# A nanobody against the sporulation protein YabP

An aspartate on a strand of YabP, a sporulation protein from Oscillospiraceae, lies cradled in the backbone of a nanobody's CDR2 loop. The effects described here come from structure prediction, so structures and outcomes alike are computed and may not reflect real binding.

Target sequence: MEEEKRHFITMENREKLTITEVEDVESFDEEKVVVYTSMGTMTVIGSEFRIHKLNVEDGQLVIEGEIDEIKYSQTRETSNQGGFFSRLFQ

Starting nanobody: QVQLVESGGGLVQAGGSLRLSCAASGITVSDMIMAWYRQDPGKQRALVARILVFGGTKYDDSVKGRFTISRDNAKNTVHLQMNSLKPEDTAVYYCNAYNIFTGRDYWGQGTQVTVSS

Structure prediction before any mutation:
Amino acid sequence: MEEEKRHFITMENREKLTITEVEDVESFDEEKVVVYTSMGTMTVIGSEFRIHKLNVEDGQLVIEGEIDEIKYSQTRETSNQGGFFSRLFQ
Amino acid sequence: QVQLVESGGGLVQAGGSLRLSCAASGITVSDMIMAWYRQDPGKQRALVARILVFGGTKYDDSVKGRFTISRDNAKNTVHLQMNSLKPEDTAVYYCNAYNIFTGRDYWGQGTQVTVSS
Repeated sequence: MEEEKRHFITMENREKLTITEVEDVESFDEEKVVVYTSMGTMTVIGSEFRIHKLNVEDGQLVIEGEIDEIKYSQTRETSNQGGFFSRLFQ
Repeated sequence: QVQLVESGGGLVQAGGSLRLSCAASGITVSDMIMAWYRQDPGKQRALVARILVFGGTKYDDSVKGRFTISRDNAKNTVHLQMNSLKPEDTAVYYCNAYNIFTGRDYWGQGTQVTVSS
């Protein structure tokens, strides 16, 4: 079976957010979550956030709470081009 | 009952090295964002180094290349290797643990680092 890892987010009722291809958690509190993903840094703004599930081995994070905003800080184009993103890490 | 106990501080001459240790009990360091902070008299605590749940590290610009944070999950300890010490590194250093599941912070009592000229 051919497997291509993809970054997905799934949101149910603005109450539950599933995030895949998580590389690390920069910060997490009740109103703001900052997560490093394969497609860039993702910021989630809301209220009453808590972790429902975190799987470090699989890179999965499930957040519960009230989700108001989801924002990425870096572009897919940077990640897709590889070399450019590597230059930013220098 | 959560307890963080720092050790390894002391007096050292400029250019020397120290290794700070933070022994944790009542928590598992691999589940935490672990950090070292410093505090100068009359000032707020400032972040020195941080290690994230997946192992990513971050450093204050003033210590990059000189300090290394690490985590030993088997001994439930966190370390700060401090090389090429300067007089301006003199401060009280605190171990911090932030539990991302509960939102709780834990702090050690601090260890004094003094770097003489």

Numbering is sequential along each chain and follows no antibody scheme. The aspartate is target Asp24, hydrogen-bonded by the backbone of binder residues 53 to 56. Also in CDR2, Arg50 and Lys58 form salt bridges with target Glu26. In CDR3, Tyr98 hydrogen-bonds to the backbone of target Phe28, while Ile100 and Phe101 rest on neighbouring hydrophobic side chains. Each candidate carries one mutation and is compared with the working design, the best so far.

1. The CDR2 mutation p.Gly56Thr is predicted to improve binding greatly. Glycine offers target Asp24 only a backbone hydrogen bond. Threonine keeps it, adds another and packs against the aspartate, while binder Arg50 gains a hydrogen bond to the backbone of target Glu26. A small hydroxyl-bearing side chain probably completes the cradle around the carboxylate. This candidate becomes the working design.

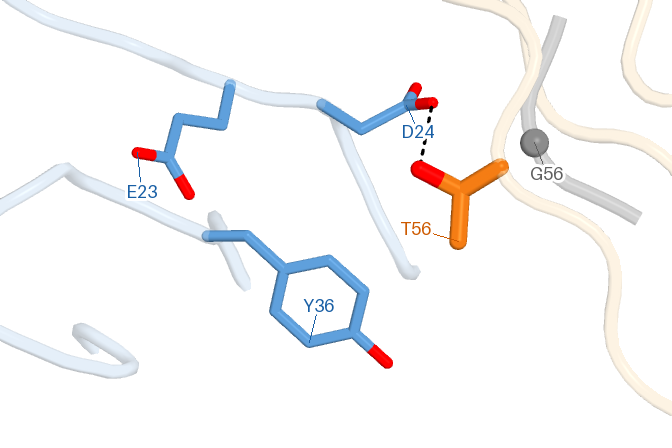
The site of p.Gly56Thr, with the old residue in gray, the new in orange, and target Glu23, Asp24 and Tyr36 in blue. Here and below, any dashes link polar atoms that lie close in one sampled model; some don't hold up in repeat predictions, and the text doesn't count them.

2. With p.Phe54Ile, also in CDR2, the candidate ranks far worse. The phenylalanine lies against target Val22, Glu23, Asp24, Leu54 and Val56. Isoleucine yields no reliable binding arrangement, so its contacts are unknown. It is hydrophobic too, but probably too short and branched to replace a broad ring.

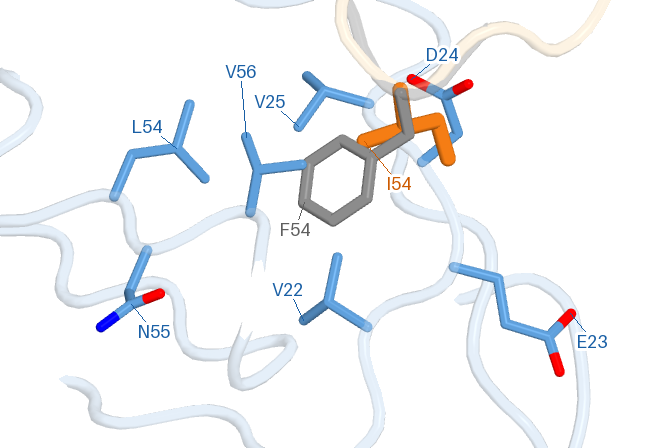
The p.Phe54Ile variant laid onto the earlier pose, near target Val22, Asp24, Leu54 and Val56.

3. At the same position, p.His54 replaces the ring with another: p.Phe54His is predicted to be very harmful. The model cannot place this nanobody with confidence. Histidine is flat, but smaller and more polar than phenylalanine, which may suit the target's valines and leucine poorly.

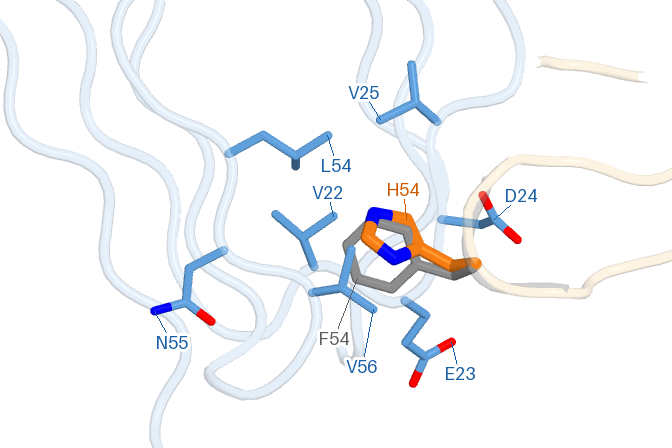
The p.Phe54His variant laid onto the earlier pose, near target Val22, Asp24, Leu54 and Val56.

4. In CDR3, p.Ile100Leu is predicted to be harmless, ranking about level. Isoleucine contacts target Phe28 and Ile51, and leucine keeps these while also reaching Val25. The hydrophobic patch appears to accept either isomer, and the added contact brings no evident gain. The working design retains Ile100.

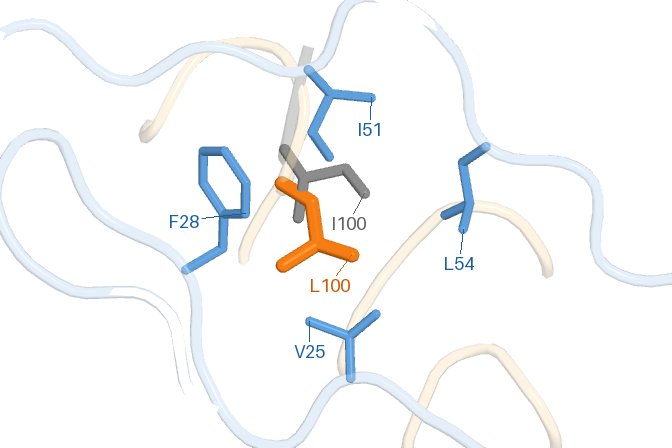
The site of p.Ile100Leu, with target Val25, Phe28, Ile51 and Leu54.

5. The p.Phe54Leu candidate is predicted to bind far more weakly. Leucine preserves the backbone hydrogen bond to target Asp24 and still touches Glu23, Asp24 and Val56, but misses Val22 and Leu54. The nanobody shifts, and its Ile100 loses target Phe28. The full ring seems necessary to fill this site and hold the loops in position.

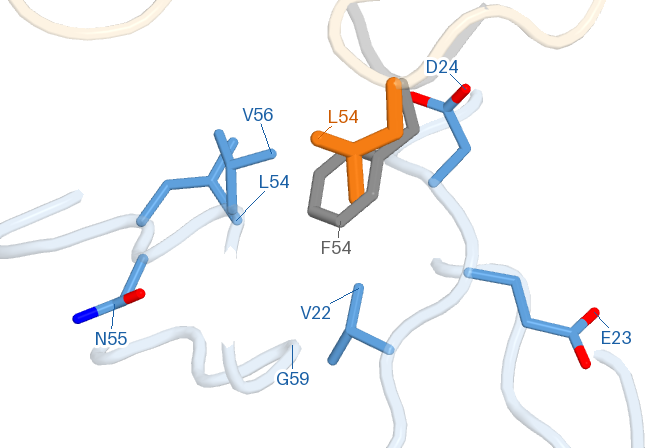
The site of p.Phe54Leu, with target Val22, Glu23, Asp24, Leu54 and Val56.

6. The CDR2 mutation p.Leu52Trp is predicted to impair binding severely. Leucine rests against target Asp24. Tryptophan extends to Glu26 and hydrogen-bonds to its backbone, but the pose moves: binder Arg50 loses its salt bridge and hydrogen bond to Glu26, and Lys58 no longer packs against target Tyr36. The bulky indole probably makes its new contacts at the expense of the surrounding fit.

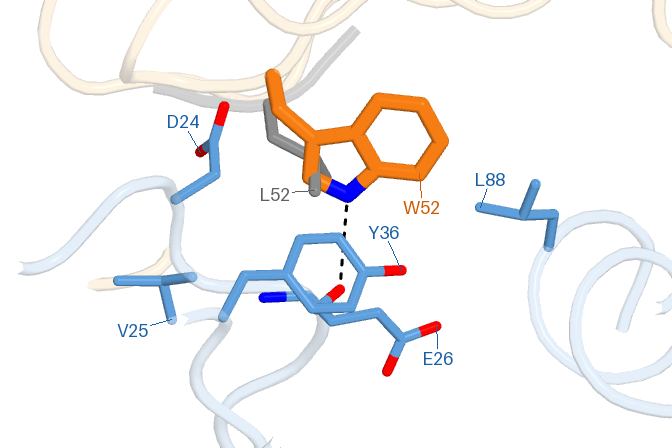
The site of p.Leu52Trp, with target Asp24, Val25, Glu26 and Tyr36.

7. A candidate carrying p.Phe54Lys ranks much worse. No dependable complex emerges to compare with the phenylalanine's broad packing. Target Glu23 and Asp24 might seem to invite a positive charge, but a flexible, charged chain is probably a poor cover for the hydrophobic residues beside them. Phe54 stays.

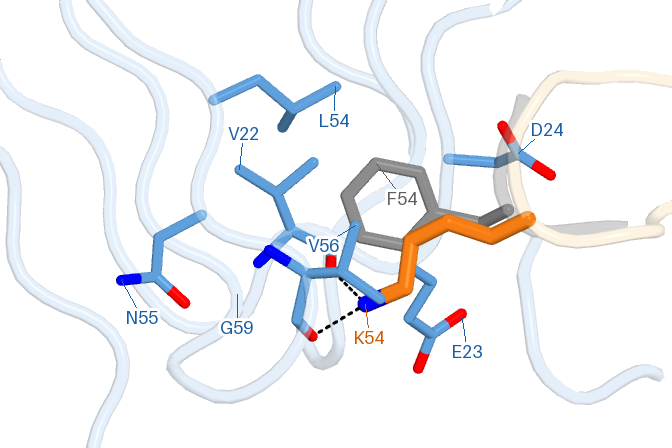
The site of p.Phe54Lys, with target Val22, Glu23, Asp24, Leu54 and Val56.

8. For p.Leu52His, the predicted effect is strongly harmful. Leucine's contact with target Asp24 gives way to an uncertain pose, so no contacts explain the result. Like tryptophan, histidine introduces a rigid ring where a compact aliphatic side chain may fit better.

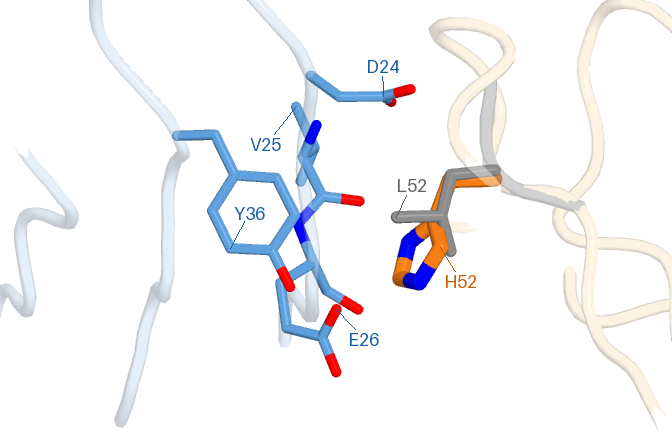
The p.Leu52His variant laid onto the earlier pose, near target Asp24, Val25, Glu26 and Tyr36.

9. The CDR2 mutation p.Lys58His is predicted to be helpful. In the working design, lysine hydrogen-bonds to and packs against target Tyr36, without its original salt bridge. Histidine maintains those contacts and adds target Thr78. As the pose adjusts, binder Thr56 meets Tyr36 and Ile100 meets target Val25. A shorter side chain may let the surfaces settle closer together. His58 joins Thr56 in the working design.

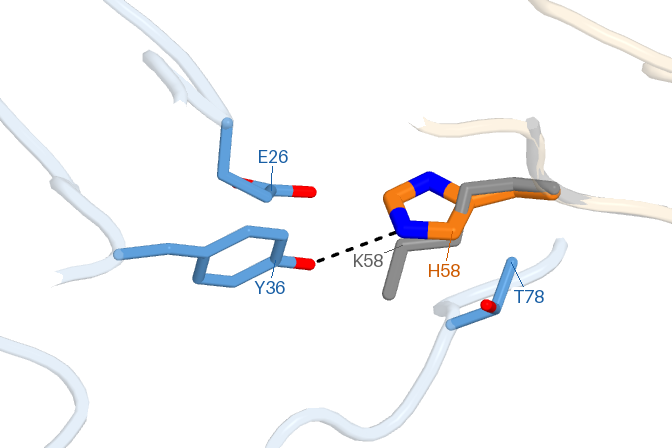
The site of p.Lys58His, with the old binder laid onto the new pose, beside target Glu26, Tyr36 and Thr78.

10. In CDR3, p.Phe101Arg ranks neither better nor worse. Both side chains lie against target Ile51 and Leu54. Arginine's hydrocarbon stem can plausibly supply this packing while its charged tip remains in water. The working design keeps Phe101.

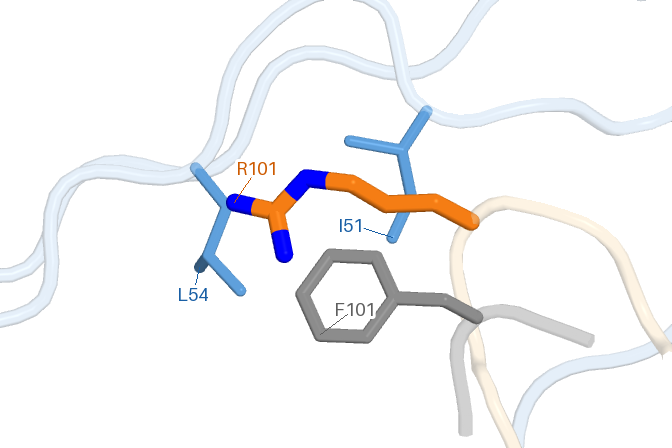
The site of p.Phe101Arg, with target Ile51 and Leu54.

11. Binding is predicted to be much weaker with p.Leu52Phe. The leucine beside target Asp24 is replaced by a wholly nonpolar ring, and the model finds no convincing placement. Taken with tryptophan and histidine, this suggests that shape and bulk matter more here than polarity.

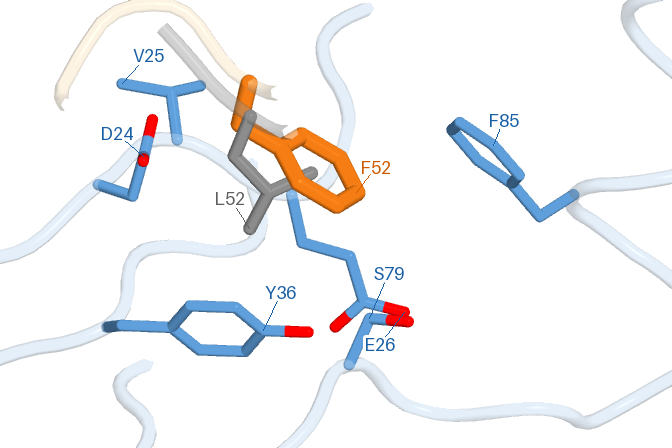
The site of p.Leu52Phe, with target Asp24, Val25, Glu26 and Tyr36.

12. The CDR2 mutation p.Arg50Val is predicted to impair binding. Arginine forms a salt bridge with target Glu26, hydrogen-bonds to its backbone and touches Phe85. Valine contacts only target Phe89, the pose changes, and binder His58 parts from target Thr78. A short, nonpolar, branched residue may be ill suited to facing the glutamate, though the shift could also contribute. Arg50 remains.

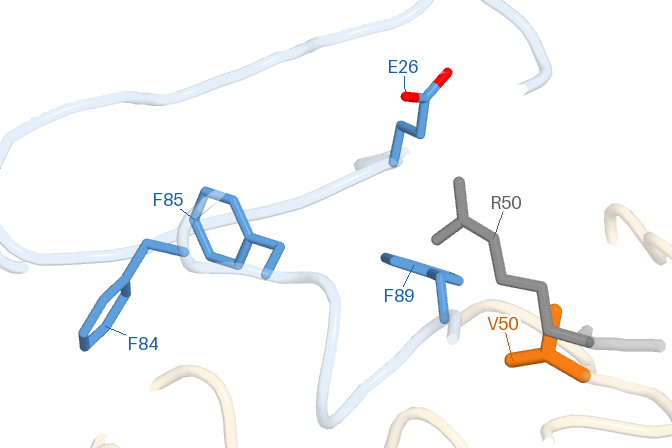
The site of p.Arg50Val, with target Glu26, Phe84, Phe85 and Phe89.

13. With p.Gly103Leu in CDR3, the nanobody is predicted to bind more tightly. Glycine has no consistent contact with YabP. In a shifted pose, leucine lies against target Phe28, Asp29, Glu30 and Arg50. It probably extends the interface by covering the aromatic ring and the nonpolar parts of the charged residues. Leu103 is carried into the working design.

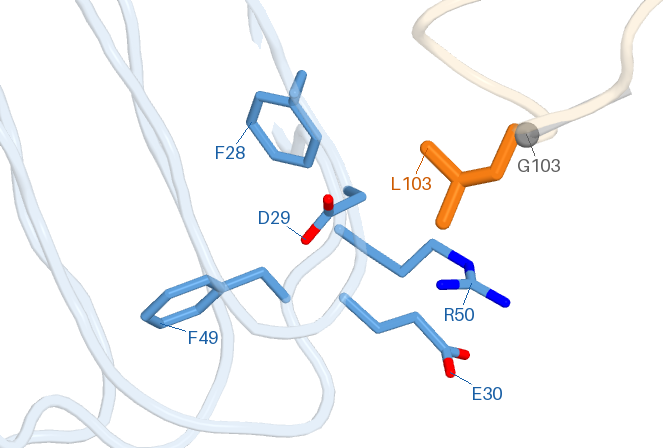
The site of p.Gly103Leu, with target Phe28, Asp29, Glu30, Phe49 and Arg50.

14. The p.Ile100Tyr candidate ranks far worse. Tyrosine retains isoleucine's contacts with target Val25, Phe28 and Ile51 and adds Leu54, while binder Tyr98 gains packing against Phe28. However, binder Phe101 loses target Leu54, and binder Leu52 loses a contact it now has with Glu26. The larger, hydroxyl-tipped ring probably crowds a patch that accommodates isoleucine or leucine.

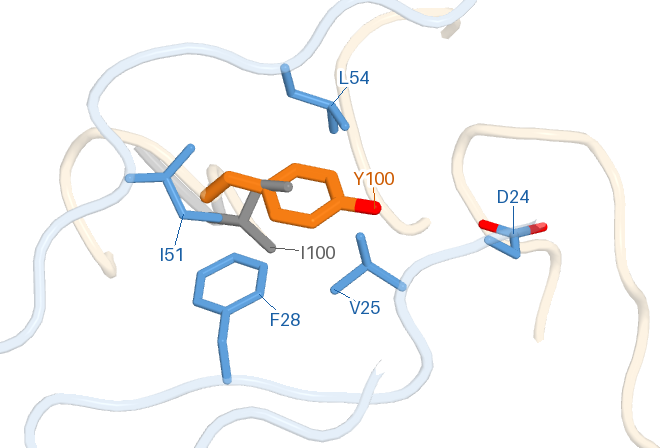
The site of p.Ile100Tyr, with target Val25, Phe28, Ile51 and Leu54.

15. The mutation p.His58Thr is predicted to leave binding about unchanged. Threonine gives up histidine's hydrogen bond and packing with target Tyr36 but still touches Thr78. The Tyr36 contacts therefore seem dispensable at this position, and compactness or contact with Thr78 may count for more. His58 is retained.

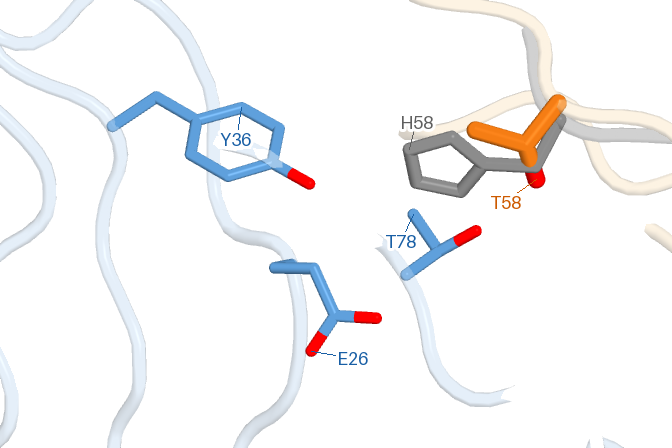
The site of p.His58Thr, with target Glu26, Tyr36 and Thr78.

16. For p.Arg50Gln, the prediction is a harmless exchange, with about the same rank. Arginine's salt bridge and hydrogen bond to target Glu26 disappear, and glutamine only grazes that residue. The salt bridge thus appears inessential. Glutamine's length and polarity may suit the site better than valine's, although valine was tested before Leu103 was added. The working design keeps Arg50.

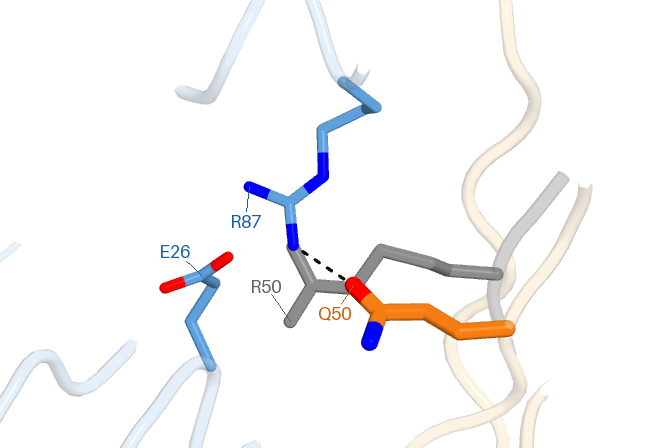
The site of p.Arg50Gln, with target Glu26 and Arg87.

The best design overall combines p.Gly56Thr, p.Lys58His and p.Gly103Leu. It ranks far better than the starting nanobody, and its interface is predicted with confidence.

Final nanobody: QVQLVESGGGLVQAGGSLRLSCAASGITVSDMIMAWYRQDPGKQRALVARILVFGTTHYDDSVKGRFTISRDNAKNTVHLQMNSLKPEDTAVYYCNAYNIFTLRDYWGQGTQVTVSS

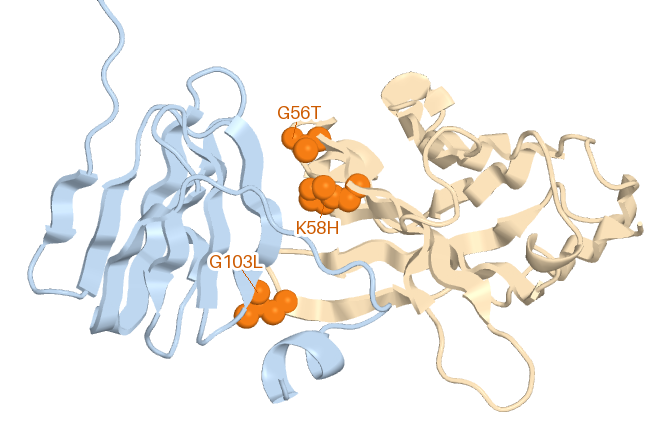
The whole final complex, with the target in pale blue, the binder in pale orange and the side chains that differ from the start as orange spheres.

The predictions favor a binder whose CDR2 encloses target Asp24 with backbone hydrogen bonds, reinforced by threonine at position 56. Beside this cradle, they favor phenylalanine at binder position 54, covering target Val22, Leu54 and Val56, and leucine at 52. In CDR3, they favor isoleucine or leucine at 100 against target Val25, Phe28 and Ile51, and leucine at 103 to extend the packing toward Asp29 and Glu30.

Other binder positions allow more freedom: histidine or threonine at 58 near target Thr78, phenylalanine or arginine at 101 over Ile51 and Leu54, and arginine or glutamine at 50 facing Glu26. The changes to avoid, on these predictions, are aromatic rings at 52, tyrosine at 100, valine at 50, and aliphatic, polar or charged replacements for Phe54.